# Shaping a nanobody against endonuclease MutS2

An aspartate at the end of an exposed strand places a negative charge beside a patch of hydrophobic side chains on endonuclease MutS2, the target here. The starting nanobody approaches this site with its CDR2 and CDR3 loops. All structures and binding effects described are model predictions, and experiments might show something different.

Target sequence: MRTALRRGSRSVDASIDLHGMRQAEAHAALIGFLHRSRAAGHAVVLVVTGKGGGGGDPYAERGVLRRSVPHWLQLPELRPLVVGFEEAAHHHGGGGALYIRLRRR

Starting nanobody: QVQLQESGGGLVQAGGSLRLSCTTSGRTLSSYLLSWFRQAPGEEREFVGAIQSRVDITYYADSVKGRFTISRDNAKNTFYLQMNSLKTEDTAVYYCAAAKNVYNIKAPEDYDYWGQGTQVTVSS

A model of the two together, with the target as the first chain:
Amino acid sequence: MRTALRRGSRSVDASIDLHGMRQAEAHAALIGFLHRSRAAGHAVVLVVTGKGGGGGDPYAERGVLRRSVPHWLQLPELRPLVVGFEEAAHHHGGGGALYIRLRRR
Amino acid sequence: QVQLQESGGGLVQAGGSLRLSCTTSGRTLSSYLLSWFRQAPGEEREFVGAIQSRVDITYYADSVKGRFTISRDNAKNTFYLQMNSLKTEDTAVYYCAAAKNVYNIKAPEDYDYWGQGTQVTVSS
């Protein structure tokens, strides 16, 4: 459902913010979050990656998580949990978060 | 550690409007999912709505959708609940809450920090 996710009728059941995590930490957190969300019967969840800031945080590389999460969602470990995903569009520009629609158990 | 304080509650006529504020301390709002809950006497706390502060994405319970709006002002470390077209069933104590990770957005037990509550009473 791209149409459902793009209209204001969608609901989000859970949210995790990966911003500021190292890539390995974020990957593990994402895996745990999605498995827990699927087990809870959630339909749509939000994963915040951040847009990648140019700040002084050595762990907030420019857009690494924003680029990596979509890739991770398509790998064999996570793909069976995911029906689809879409970058969350908002007034201040796109990017920085993904809506993920979970496959029902 | 985050401290939250609600303000703006009061008595209002049905059909009227009221704006609640939640002021946070210690941290920027952009790190948190910020939510409003309400509790009528004898009932459990009920999810009203939330804003994911990093990306300004909002969510609302069906019972308030189209009538209530959540916004934030990072410069004041404050987020708001604008309540329009109020009904008597909106009468409750309203609480603000915050958490970084929420595994069930509607579950009060998933939130780490809570305000003290502010009473909203809607008269007919």

Residues are numbered sequentially along each chain, without an antibody numbering scheme. Every swap is in the nanobody, and each mutant is compared with the parent sequence, meaning the best design up to that point.

## Around the target's exposed strand

What happens when Q52N and I105L are made together? In CDR2, Q52 hydrogen-bonds to target S15 and rests against L46 and V48. In CDR3, I105 lies against target V12 and D13 and pairs its backbone with that of D13. The mutant comes out behind in the prediction. N52 only grazes its former partners, while L105 keeps the backbone bond and trades target V12 for A14. Asparagine may be too short to reach the sheet, although the paired swaps cannot be judged separately.

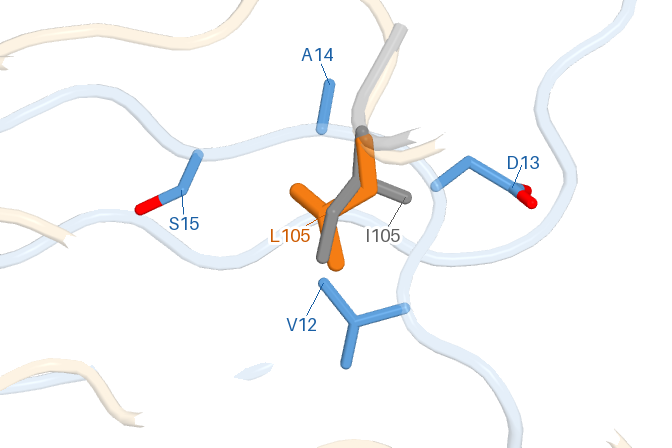
The I105L swap, with the old side chain in gray, the new one in orange and target V12, D13, A14 and S15 in blue. These views use one predicted model apiece and draw its polar contacts as dashes; the text goes by what most predictions agree on, which may be fewer bonds.

Does S30G, in CDR1, make a difference? The serine has only a glancing contact with target D17. Its removal is predicted to be harmless but brings no gain, so the parent sequence stays as it is. G30 has no lasting contact with the target, which suggests that this side chain contributes little.

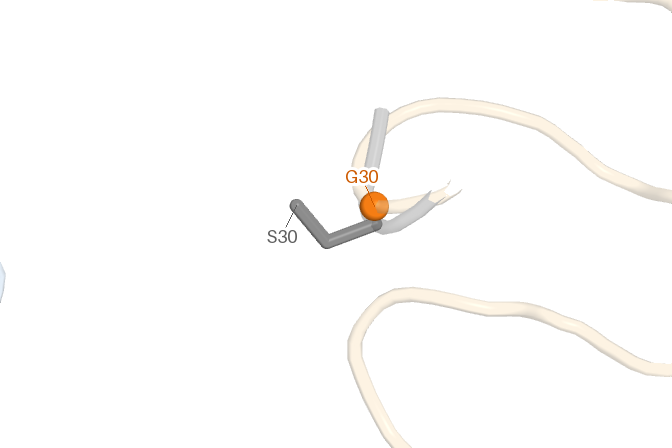
The S30G swap, with no target residue near enough to be drawn.

How does R54S fare? This CDR2 arginine forms a salt bridge with target D17, the aspartate at the strand's end, hydrogen-bonds to H19 and leans on V48. The swap is predicted to be harmful. S54 still hydrogen-bonds to target D17, but the charge pairing and the contacts with H19 and V48 disappear. A short, neutral side chain probably cannot cover the ground that arginine does.

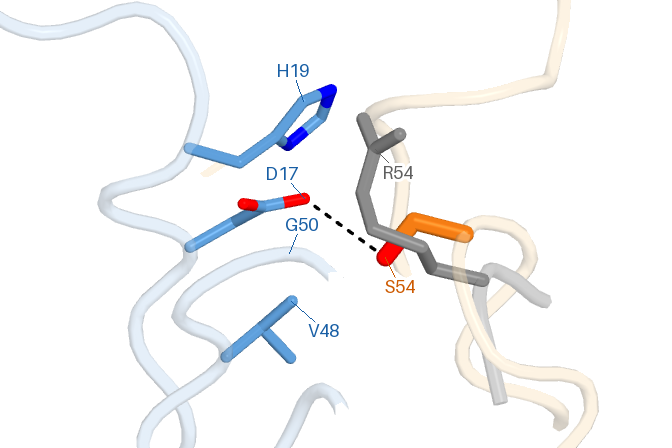
The R54S swap beside target D17, H19, V48 and G50.

What does V102M do in CDR3? V102 joins the target's strand through a backbone hydrogen bond with S15. The prediction puts this mutant behind the parent sequence. M102 keeps that bond, but its neighbor N101 loses its contact with target I16 and its hydrogen bond to the D17 backbone. The longer side chain may nudge the loop out of position.

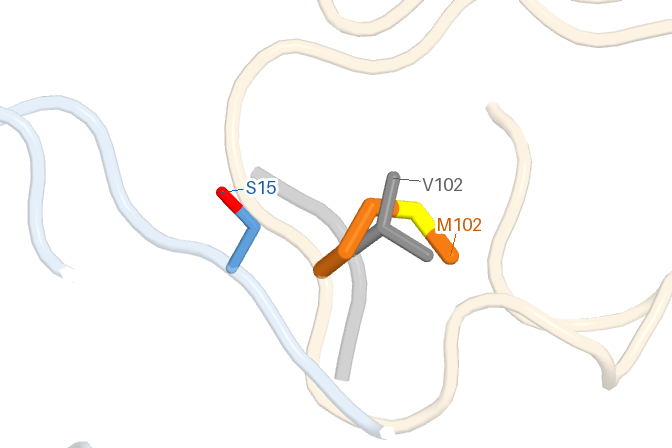
The V102M swap next to target S15.

What comes of pairing S31N with Q52R? S31 only brushes target D17, whereas Q52 bonds to target S15 and lies over L46 and V48. The pair is predicted to be helpful, and both swaps enter the parent sequence. N31 remains peripheral and R52 keeps the glutamine's partners, so the contacts do not explain the gain. Arginine plausibly suits the spot, with a long stem for hydrophobic neighbors and a hydrogen-bonding tip, but neither swap can be credited alone.

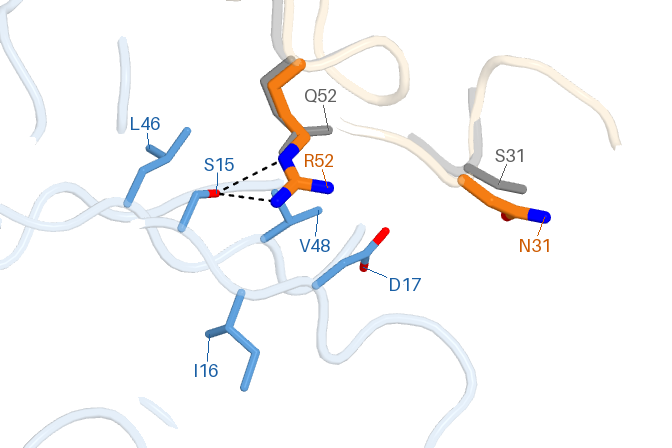
The Q52R and S31N swaps with target S15, I16, D17, L46 and V48.

## The helix and the neighboring strand

How do Y103W and I105Y affect CDR3? Y103 sits against F33 and R36 on the target's helix, and its backbone bonds to target H42. I105 touches target D13 and pairs with its backbone. This mutant comes out far behind in the prediction. It cannot be placed reliably on the target, so its contacts are unknown. The enlarged side chains may be more than this stretch can accommodate.

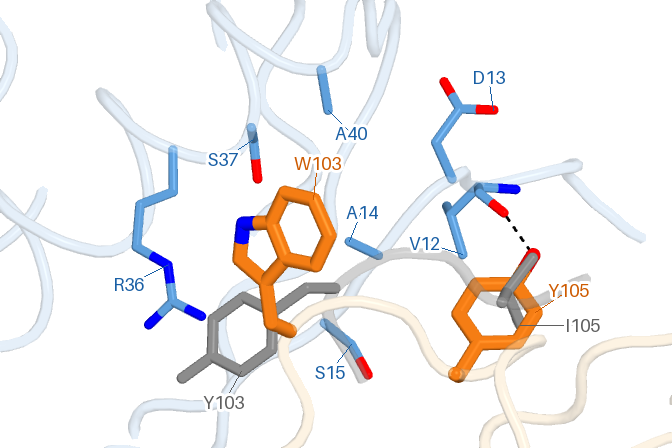
The Y103W and I105Y swaps with target V12 through S15, R36, S37 and A40.

What is the effect of V102K? In the current parent sequence, the valine nestles against target A14 while bonding to the S15 backbone. Lysine is predicted to be very harmful. The backbone bond survives, but the contact with target A14 does not. As with methionine, a long, flexible side chain seems a poor substitute for compact valine, and the charge may add a further cost.

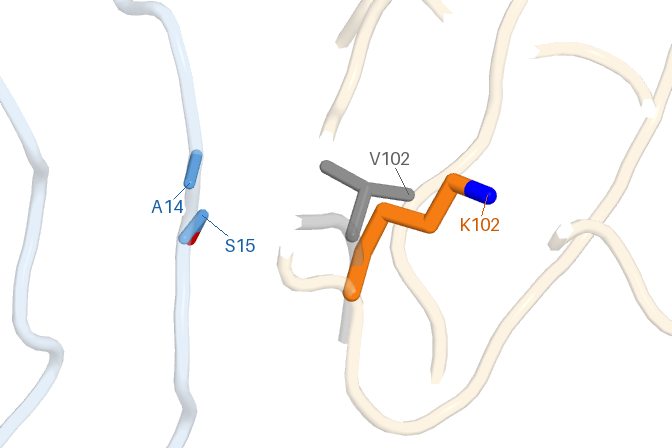
The V102K swap beside target A14 and S15.

Where does R54N leave the design? R54 pairs with the charge of target D17, hydrogen-bonds to H19 and touches V48. The mutant falls behind in the prediction. N54 retains only a hydrogen bond to target D17, much as serine does, again suggesting that polarity cannot replace arginine's reach and charge.

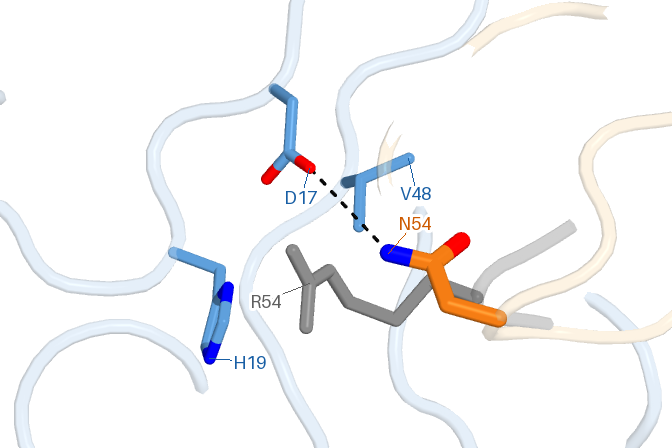
The R54N swap with target D17, H19 and V48.

What follows from Y103D? The tyrosine lies against target F33 and R36, with its backbone bonded to H42. This mutant comes out ahead in the prediction and becomes the parent sequence. D103 gives up target F33 but forms a salt bridge with R36 and keeps the backbone bond. Matching the helix's positive charge appears to be worth more than covering it with an aromatic ring.

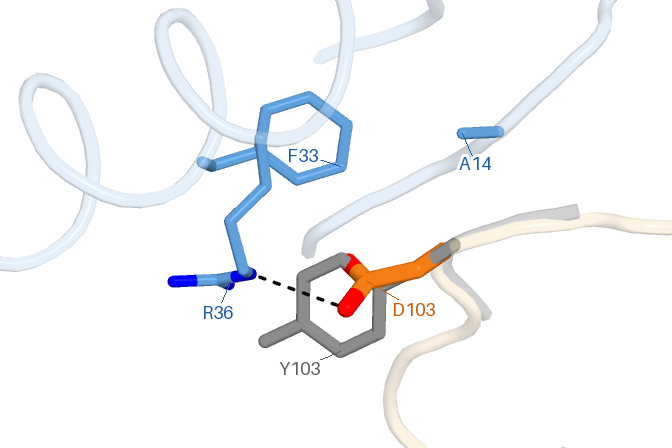
The Y103D swap with target A14, F33 and R36.

How does the loop respond to N104P? The asparagine rests against target H42. Proline is predicted to be severely harmful, and no dependable bound arrangement emerges. Because proline restricts backbone angles and lacks an amide hydrogen, it may distort a stretch whose neighboring residues bond to the target through their backbones.

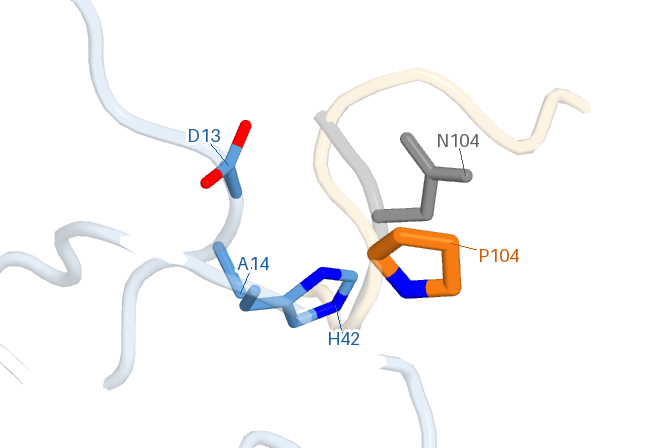
The N104P swap near target D13, A14 and H42.

What does R54N do now that the nanobody carries D103? R54 still has its salt bridge to target D17 and its contacts with H19 and V48. The prediction leaves this mutant far behind. Here N54 merely skims target D17 and V48, without the hydrogen bond it makes in the earlier background. The salt bridge at the helix apparently does not make this arginine dispensable.

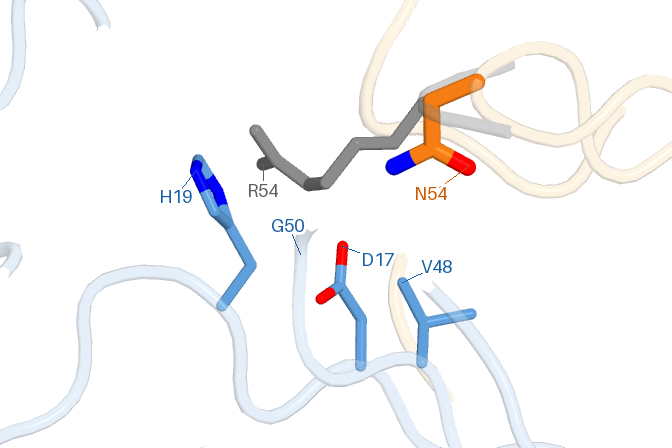
The R54N swap among target D17, H19, V48 and G50.

What happens with I105W alone? The isoleucine contacts target D13, and their backbones share a hydrogen bond. Tryptophan is predicted to be very harmful. W105 keeps the backbone bond, spreads along target V12 through S15 and hydrogen-bonds to S15. Meanwhile, nanobody V102 loses its packing against target A14, as does nanobody D103 against target R36. The large ring probably gains its contacts by displacing the rest of the loop.

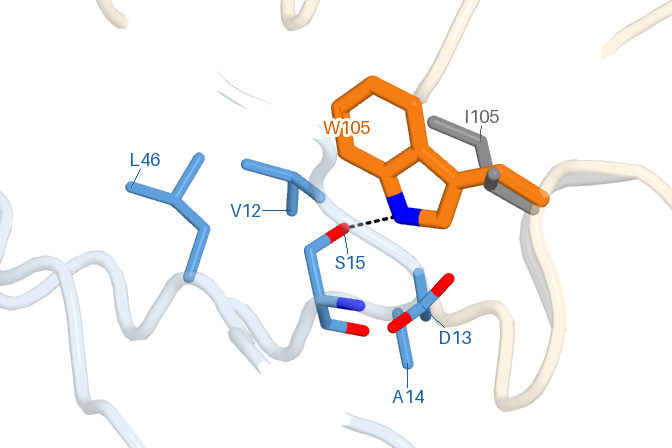
The I105W swap with target V12, D13, A14, S15 and L46.

How do N101Y and V102E fare together? N101 touches target I16 and hydrogen-bonds to the D17 backbone, while V102 meets target A14 and pairs with S15. The mutant ends up far behind in the prediction, with a placement too uncertain for its contacts to be read. Glutamate may share the drawback of other long side chains at 102, but the tyrosine could also be responsible.

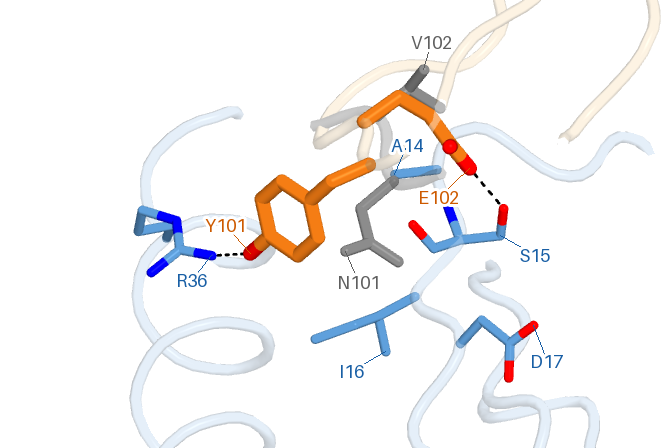
The N101Y and V102E swaps with target A14 through D17 and R36.

## The sheet face and its surrounding loops

What does Y59T change? This CDR2 tyrosine lies against target V12 and L46. Threonine is predicted to be helpful and is carried into the parent sequence. T59 stays in contact with target V12 and adds hydrogen bonds to the backbone of R10 and V12. A hydroxyl on a short side chain seems well placed to meet the exposed backbone of this target loop.

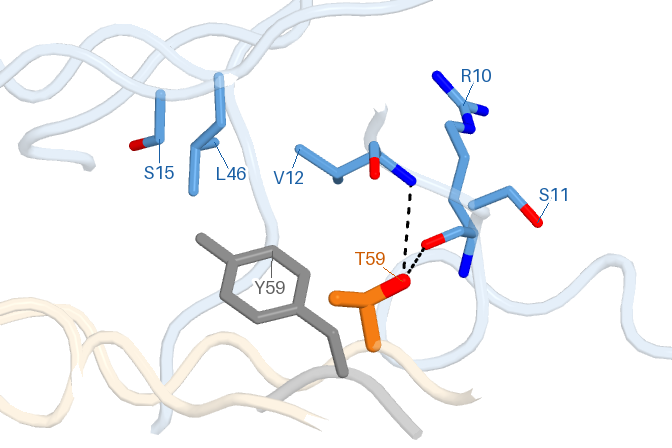
The Y59T swap with target R10, S11, V12, S15 and L46.

What results from combining I57L and N101W? I57 fits among target L46, A88, A89 and Y99, and N101 touches target I16 while bonding to the D17 backbone. Together the swaps are predicted to be strongly harmful. L57 loses target A89 and Y99. W101 keeps target I16 and reaches F33 and R36, but forfeits the hydrogen bond. Either the looser fit or the missing bond could account for the drop.

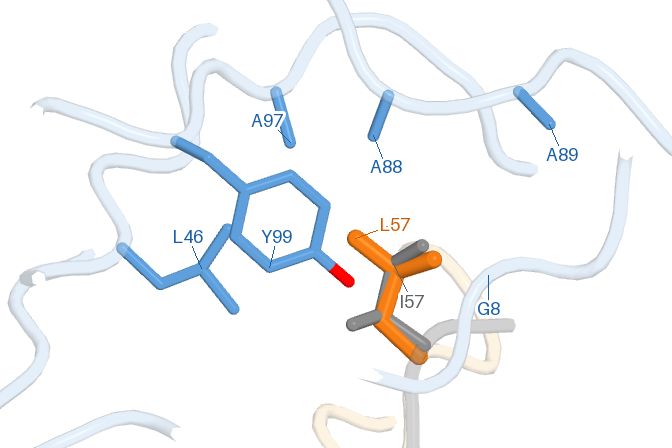
The I57L swap with target G8, L46, A88, A89, A97 and Y99.

How does D103Y behave alongside N104F? D103 holds the salt bridge to target R36, and N104 leans on target H42. This combination lands far behind in the prediction. Y103 returns to target F33 and R36 without the charge pairing, and F104 touches target A40 and H42. Undoing the earlier Y103D swap likely explains part of the loss, while the phenylalanine's share is unknown.

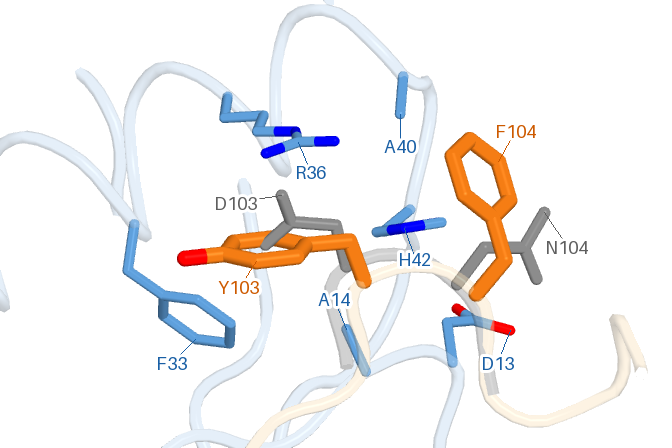
The D103Y and N104F swaps with target D13, A14, F33, R36, A40 and H42.

What about D56E with V102L, each a carbon larger? D56 rests on target H91, and V102 contacts target A14 beside its backbone bond to S15. The pair is predicted to be harmful. E56 leaves target H91 and only brushes H90, while L102 keeps the bond but loses target A14. This fits a preference for valine at 102, though the swap at 56 may contribute too.

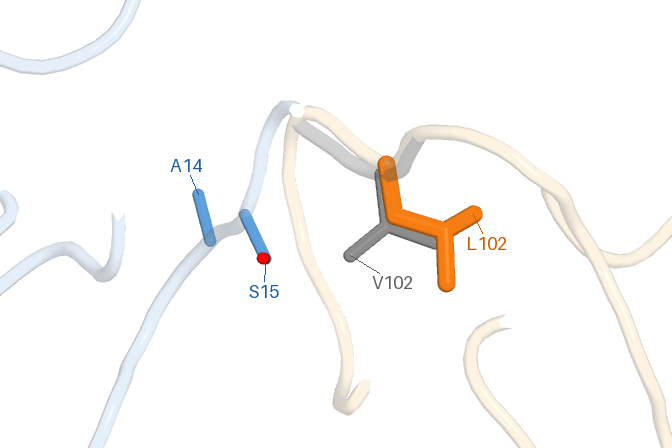
The V102L swap beside target A14 and S15.

Where do T58Y and N101V take the design? T58 makes only faint contact with target S9 and R10, while N101 meets target I16 and bonds to the D17 backbone. In the prediction, the mutant comes out far behind. Y58 gains a backbone bond with target G8. V101 still touches target I16 but lacks the hydrogen bond, and nanobody V102 slips off target A14. Losing the asparagine may loosen CDR3, although its effect is not isolated.

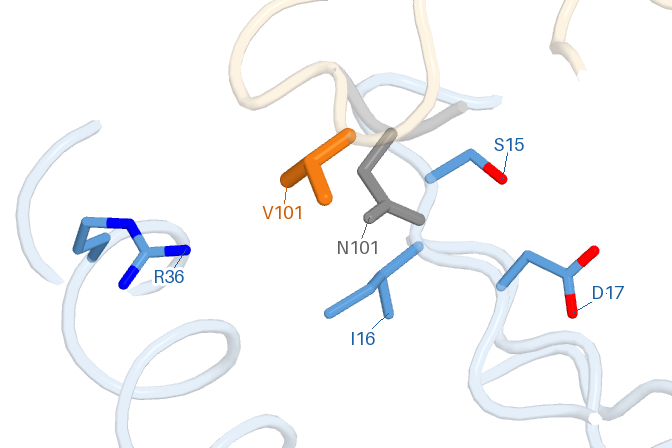
The N101V swap with target S15, I16, D17 and R36.

Do I57V and I105L shift the balance? I57 touches target L46, A88, A89 and Y99, and I105 lies along target V12 and D13. These swaps are predicted to be harmless, with no clear gain, and are not carried forward. V57 loses only target A89, while L105 keeps its backbone bond and adds target A14. Both positions seem to accept modest aliphatic changes, unless the effects cancel. This also hints that Q52N is the costlier partner in the earlier mutant containing I105L.

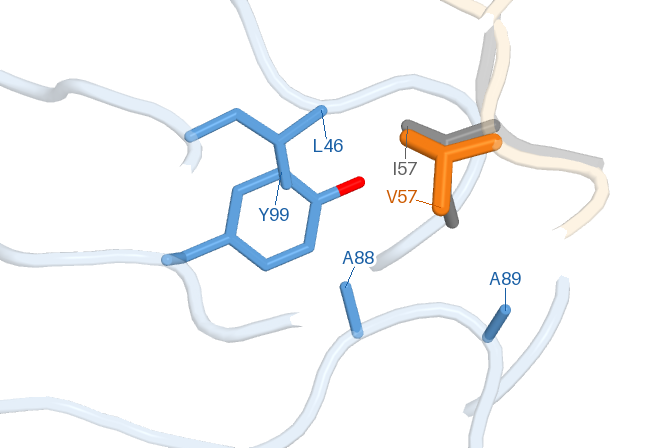
The I57V swap with target L46, A88, A89 and Y99.

## The whole interface

The best design carries S31N, Q52R, Y59T and Y103D. It comes out far ahead of the starting nanobody in the prediction, and its interface is modelled with confidence.

Final nanobody: QVQLQESGGGLVQAGGSLRLSCTTSGRTLSNYLLSWFRQAPGEEREFVGAIRSRVDITTYADSVKGRFTISRDNAKNTFYLQMNSLKTEDTAVYYCAAAKNVDNIKAPEDYDYWGQGTQVTVSS

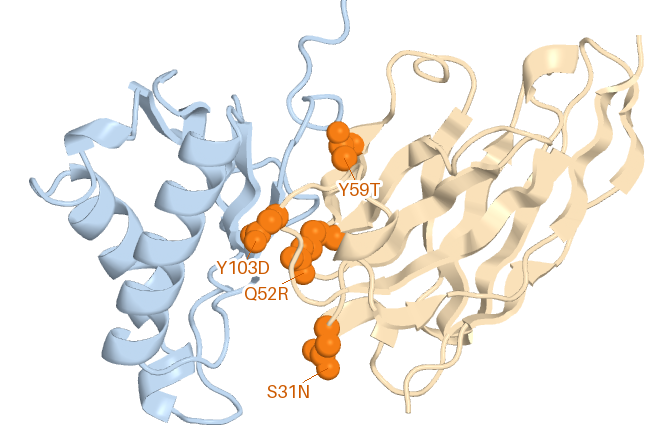
The final complex, with the target in pale blue, the nanobody in pale orange and the side chains that differ from the start as orange spheres.

The predictions favor a CDR3 that follows the target's exposed strand, with backbone bonds from nanobody positions 102 and 105 to target S15 and D13. Compact valine suits 102, and isoleucine or perhaps leucine suits 105. Aspartate is favored at 103, opposite target R36. Asparagine at 101 supplies a bond to the target's D17 backbone and looks worth keeping, though its replacements all come paired with other swaps.

In CDR2, the predictions favor arginine at 54 over short polar residues. Its hydrogen bond to target H19 persists in the final model, although the earlier salt bridge to D17 is not evident there, so reach may matter as much as charge. Position 52 appears to want a long hydrogen-bonding side chain spanning target S15, L46 and V48. A branched hydrophobic residue at 57 covers the patch around target L46 and Y99, and threonine at 59 meets the backbone of target R10 and V12.

The swaps to avoid, by these predictions, are those that shorten nanobody residue 54, lengthen 102, put proline at 104 or add bulky aromatic rings to CDR3. On this target, extra contact appears to be worth less than well-placed polar groups and an undisturbed fit along the strand.